The starting design was a 117-residue nanobody that could not be placed reliably on its target, the Sigma 54 modulation/S30EA ribosomal protein C-terminal domain-containing protein of Desulfamplus magnetovallimortis. All structures and binding effects were computed, not measured.

Target sequence: MMKLSWKDLKTRLKKKKPFDIVVEVLDYKPMDVEDAIAELNAGKETFFVFNNSKTEQMNVLYRRYDGSMGLIQPQ

Starting design: QVQLQESGGGLVQAGGSLRLSCAASGSLDSMNIVGWYRQAPGKQRELVAVIGKRRTSYADSVKGRFTISRDNAKNTVYLQMDSLRPEDTAVYYCNAIDPAEGGDQYWGQGTQVTVSS

Co-folded model of the target and the binder:
Amino acid sequence: MMKLSWKDLKTRLKKKKPFDIVVEVLDYKPMDVEDAIAELNAGKETFFVFNNSKTEQMNVLYRRYDGSMGLIQPQ
Amino acid sequence: QVQLQESGGGLVQAGGSLRLSCAASGSLDSMNIVGWYRQAPGKQRELVAVIGKRRTSYADSVKGRFTISRDNAKNTVYLQMDSLRPEDTAVYYCNAIDPAEGGDQYWGQGTQVTVSS
């Protein structure tokens, strides 16, 4: 009697893709910092890029490691 | 320059209520955006509620139970905490953000809230 099943490990070479980059378009509608805080808190990201209506410049609002918020502004 | 002082913490049974106060000395303009944060032992500080000139926002974990409000005449921000749960136990800090250039932040010393089951 021969040995039972010889079905063994399927070996497949998986194609590795380079890391994916998703391009997102910034909403150009200005908002102030208080609006940006609401947006950051409503979303799942740890940062929020916005056009600051008071400075007319791009800002980044983000969650710091200690749980507080940081605000990055250009000069 | 703004100095912040929290008060109103204490020991309360689950289901109970507390009202925290954050009194500010200094300019009302530097209190345009005020937040309450909390930190339980061994956990990161988390944002609980924020009040600005036009709107409020809340962490999902406290929506419907906590209410942030402001009394500009008293230069004070409140956090009304209802239906308290043991997981609300933490040190609560108020924070004021001056949105002017630089975005200076001011913190209070914190007030302990302990909710017993």

Numbering is sequential along each chain, and residues are the binder's unless assigned to the target.

With K53G/P99I/Q105R in place, the binder was predicted to underperform the starting design. These substitutions, in CDR2 and CDR3, left its placement just as uncertain, so no contacts could explain the decline.

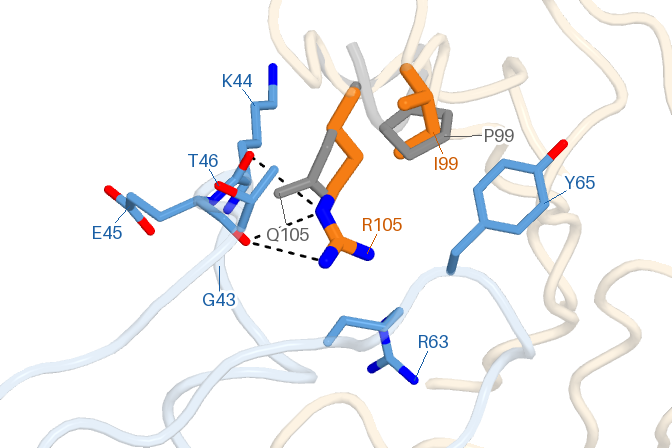
Q105R and P99I near target K44, E45, R63 and Y65, with the old binder laid onto the new pose (old side chains gray, new orange, target blue). Dashes in these pictures mark polar contacts in a single prediction; the text goes by what most predictions agree on, which may be fewer bonds.

The binder bearing I97A/A100E, both in CDR3, was predicted to engage the target more tightly than the starting design. A defined pose emerged, with E100 against target K54, a natural partner for a carboxylate, while A97 made no consistent contact. Their contributions could not be separated, and this became the best design so far.

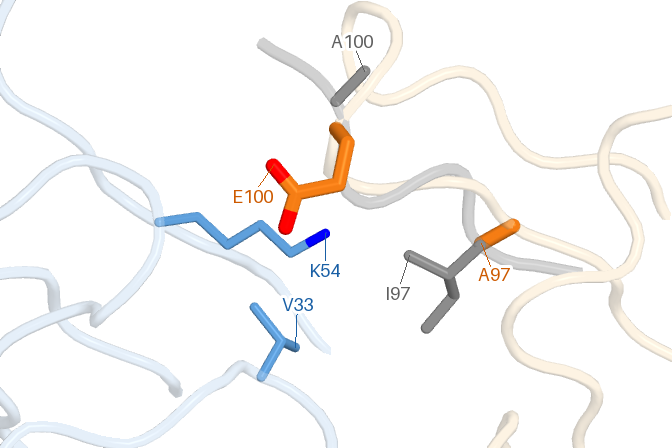
A100E and I97A with target V33 and K54.

The computed effect of I33L/G52K was a large reduction in binding. In CDR1, I33 had rested on target I37, and in CDR2, G52 had grazed target E34. The candidate could not be placed reliably, perhaps because lysine needed more room than position 52 offered.

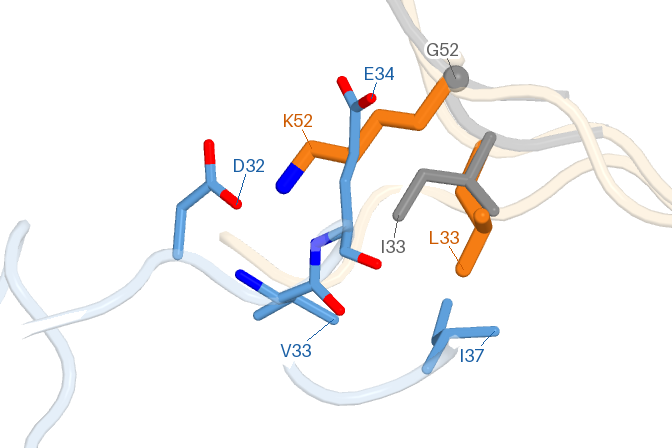
I33L and G52K laid onto the earlier pose, with target V33, E34 and I37.

With R55T in CDR2, the binder was predicted to outbind the best design so far. Threonine gave up arginine's salt bridge to target D35 but kept the backbone hydrogen bond to target E34, added a hydrogen bond to that residue and touched target A38. Neighboring R54 gained a salt bridge to target E34, which may have helped offset the lost contacts of V50 and S57. R55T was carried forward.

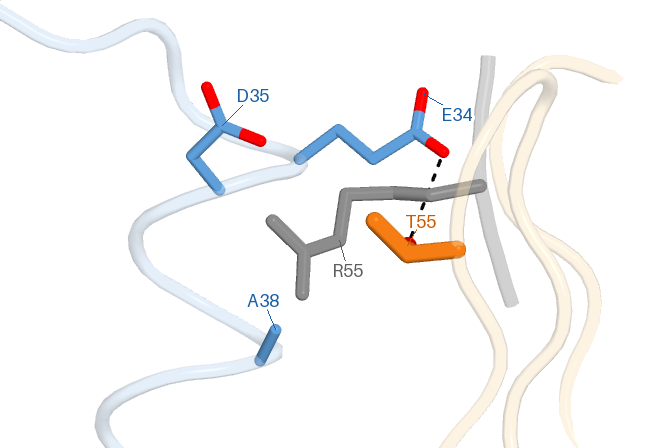
R55T with target E34, D35 and A38.

The binder bearing G52D/P99L/E100D was modelled as binding far less tightly. P99 and E100 had both lain against target V33, with E100 hydrogen-bonding to its backbone, and the candidate had no dependable pose. Aspartate shortened the reach of position 100 and, at 52, may have repelled target E34.

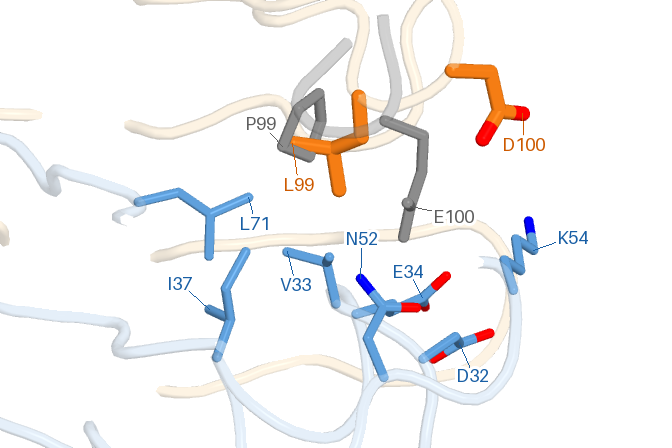
P99L and E100D laid onto the earlier pose, with target V33, E34 and K54.

The predicted effect of G52N/R54Y/P99I was a large reduction. R54 had formed salt bridges with target D32, E34 and D35, which tyrosine cannot supply. The pose became uncertain, although the accompanying substitutions prevented assigning this to the lost charge.

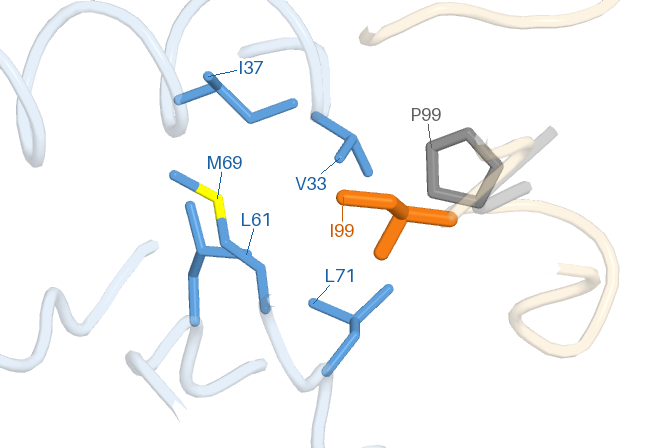
P99I with target V33, I37, L61, M69 and L71.

With R54K alone, the binder was predicted to fall far short of the best design so far. The charge was conserved, yet no reliable pose remained. In this background, arginine's broad guanidinium group may have spanned the target's acidic cluster better than lysine's single amine.

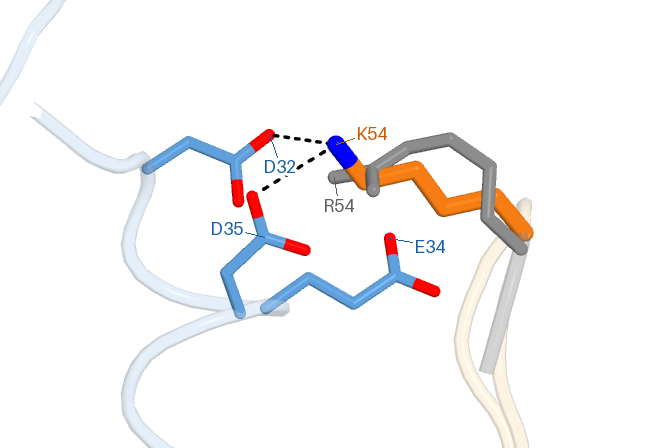
R54K with target D32, E34 and D35.

The binder bearing T55R/P99I/Q105R was predicted to engage the target more tightly. The restored R55 regained its salt bridge to target D35, while R54 lost its bridge to target E34. Whereas P99 had touched target V33, I99 lay along target strand residues M69, G70 and L71, a surface suited to a hydrophobic side chain. R105 kept glutamine's hydrogen bond to the backbone of target M69, despite sitting near the like charge of target R64, and framework W107 gained a hydrogen bond to target D66. All three substitutions were retained, with none tested alone.

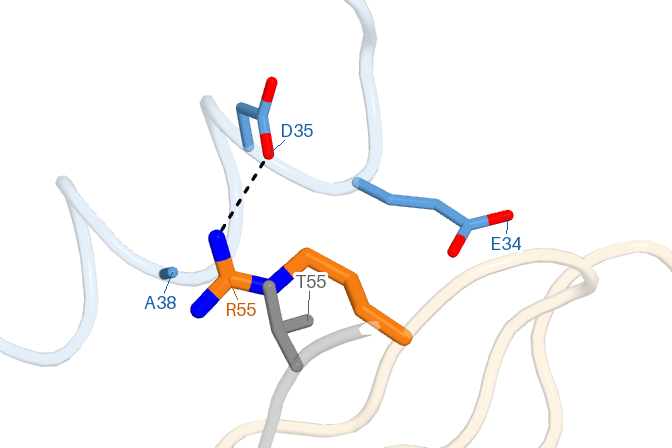
T55R with target E34, D35 and A38.

The computed effect of G52R/Y58Q, both in CDR2, was a large reduction. G52 and Y58 had only brushed target E34 and N41, respectively, yet the pose became unreliable. Even a charge complementary to target E34 did not appear to compensate for bulk at 52, though Y58Q may have contributed.

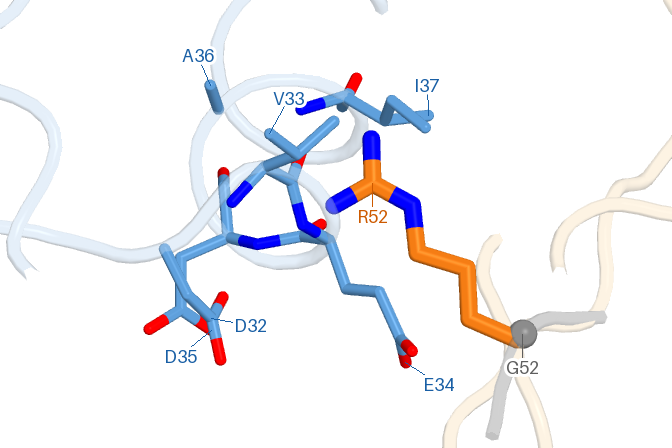
G52R laid onto the earlier pose, with target D32, V33, E34 and D35.

With K53G in place, the binder was predicted to underperform by a wide margin, and its placement became uncertain. K53 had made a backbone hydrogen bond to target E34, which glycine could also form, so the contacts did not explain the loss. Added flexibility may have unsettled CDR2, here and in the first candidate.

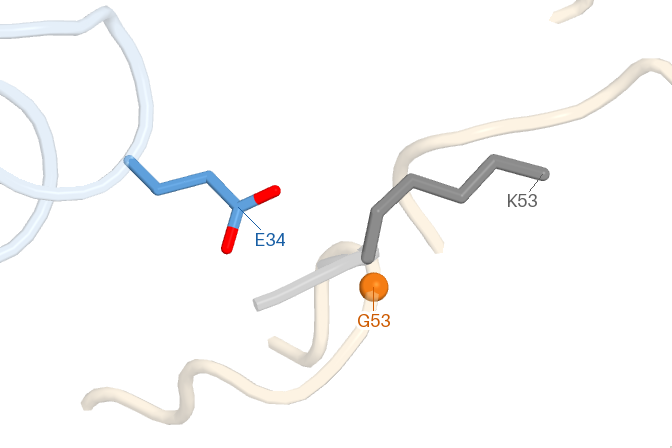
K53G laid onto the earlier pose, with target E34.

The binder bearing S57D in CDR2 was modelled as binding about as tightly as the best design so far. Aspartate stayed against target A38 but lost serine's hydrogen bond to target N41, suggesting that this bond was dispensable. The substitution was not kept.

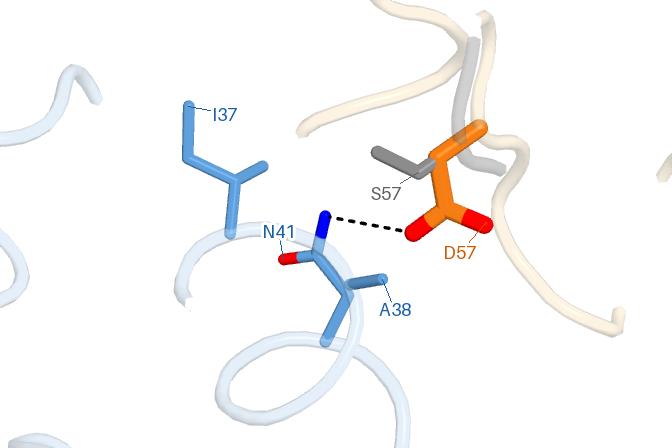
S57D with target I37, A38 and N41.

The predicted effect of E100A was a reduction. E100 had lain against target V33 and formed a salt bridge with target K54, whereas alanine only skimmed target L71 and Q73. I99 also lost contact with target G70, and W107 with target D66, suggesting that the long acidic side chain helped seat CDR3.

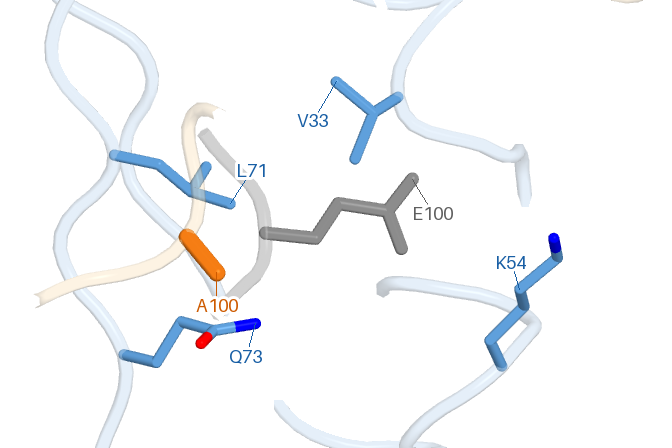
E100A with target V33, K54, L71 and Q73.

With N32V/R55Q/I99V in place, the binder was predicted to underperform severely and had no well-defined pose. N32 in CDR1 had been in marginal contact with target E34. Glutamine removed the charge facing target D35, and valine offered less surface to the target strand, but no single cause could be identified.

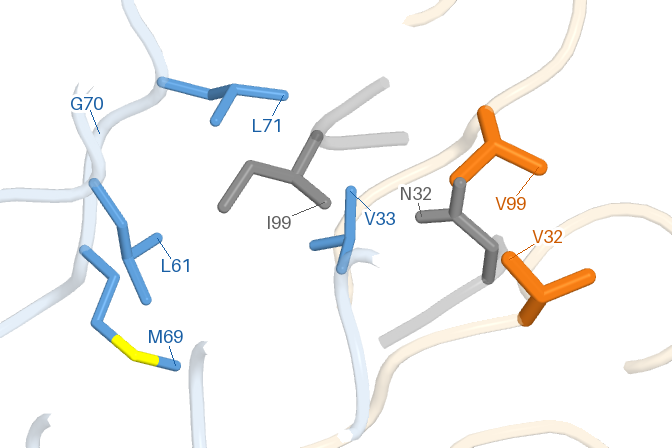
I99V and N32V laid onto the earlier pose, with target V33, M69, G70 and L71.

The binder bearing K53Y/R54K/I99M was predicted to bind less tightly. Y53 kept the backbone hydrogen bond to target E34, lysine at 54 kept the salt bridges to target D32 and D35, and M99 covered the same strand residues as isoleucine. Lysine could therefore reach the acidic cluster in this background. The clearest loss lay elsewhere, between W107 and target D66.

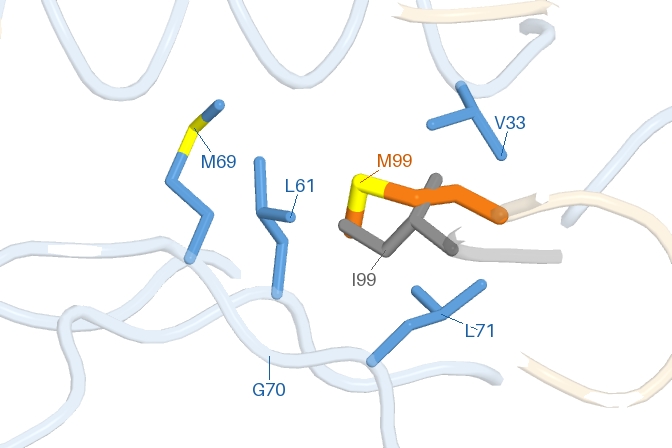
I99M with target V33, L61, M69, G70 and L71.

The computed effect of S57T was an improvement. Serine had touched target A38 and hydrogen-bonded to target N41, whereas threonine nestled against target I37 and N41, and Y58 gained a backbone hydrogen bond to target N41. The added methyl group probably fitted this helix face better, although V50 lost contact with target I37 and I99 with target G70. S57T was carried forward.

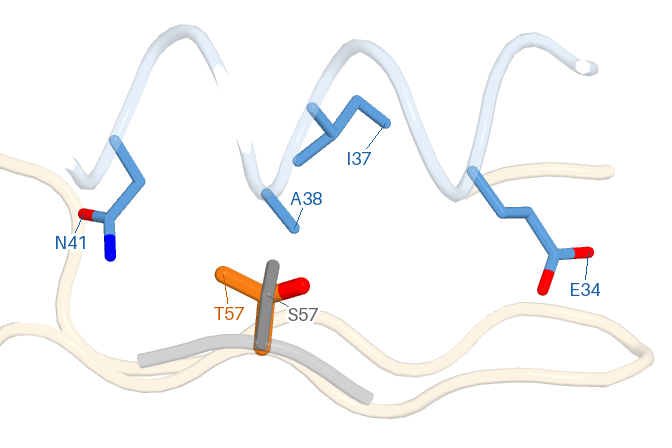
S57T with target E34, I37, A38 and N41.

With G52L/R55K in place, the binder was predicted to fall well below the best design so far. Leucine pressed against target V33, E34 and I37, where glycine had made little contact. However, I33 lost its contact with target I37, and K55 lacked the backbone hydrogen bond to target E34, as though CDR2 had been wedged away from the helix.

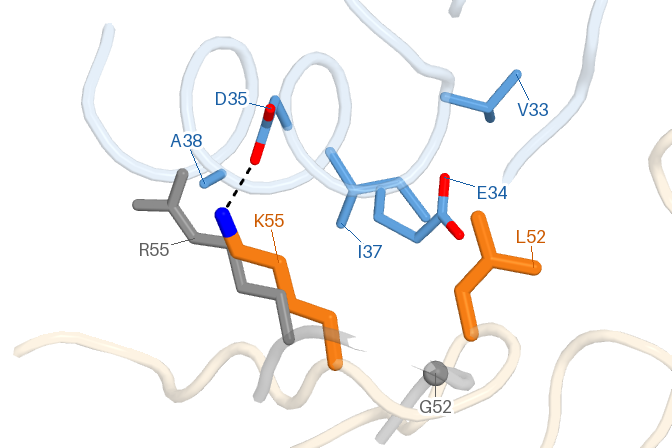
R55K and G52L with target V33, E34, D35 and I37.

The binder bearing R55K alone was predicted to engage the target about as tightly as the best design so far, and was not adopted. Lysine preserved both the salt bridge to target D35 and the backbone hydrogen bond to target E34. This implicated G52L in the preceding candidate's large loss.

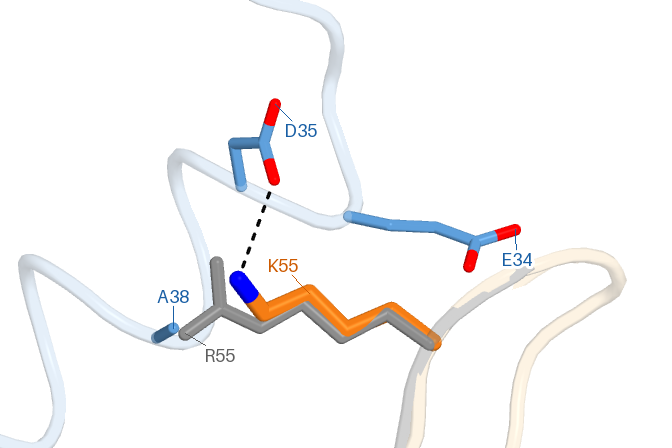
R55K with target E34, D35 and A38.

The best design overall carried S57T/I97A/P99I/A100E/Q105R. It was predicted to bind far better than the start, with moderate confidence in the modelled interface.

Final design: QVQLQESGGGLVQAGGSLRLSCAASGSLDSMNIVGWYRQAPGKQRELVAVIGKRRTTYADSVKGRFTISRDNAKNTVYLQMDSLRPEDTAVYYCNAADIEEGGDRYWGQGTQVTVSS

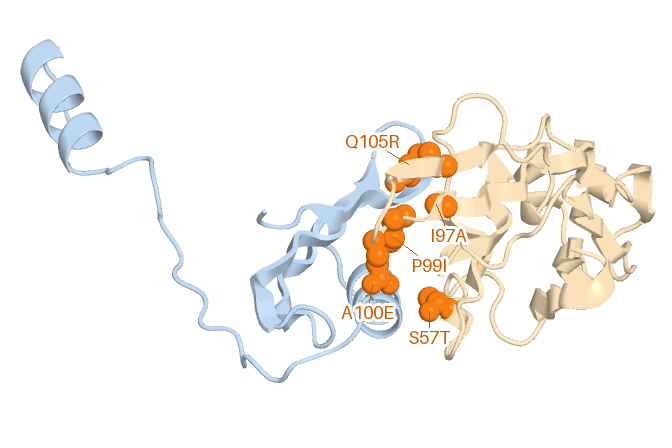
The final complex, with the target pale blue, the binder pale orange and side chains that differ from the start as orange spheres.

The predictions favored a binder whose CDR2 lay close against the target helix, with backbone hydrogen bonds from positions 53 to 55 to target E34. The acidic D32 and D35 of the target were best met by arginine at 54 and arginine or lysine at 55, although threonine at 55 did better than arginine in an earlier background. Target I37 was covered by I33 and T57, with Y58 hydrogen-bonded to target N41. In CDR3, the predictions favored glutamate at 100 opposite target K54 and, as part of a combined change, isoleucine at 99 and arginine at 105. R105 and framework Y37 and W107 engaged the target from D66 to M69. The changes to avoid were glycine at 53, replacement of R54, shortening of E100 and added bulk at 52, where every candidate that replaced glycine was predicted to bind far more weakly.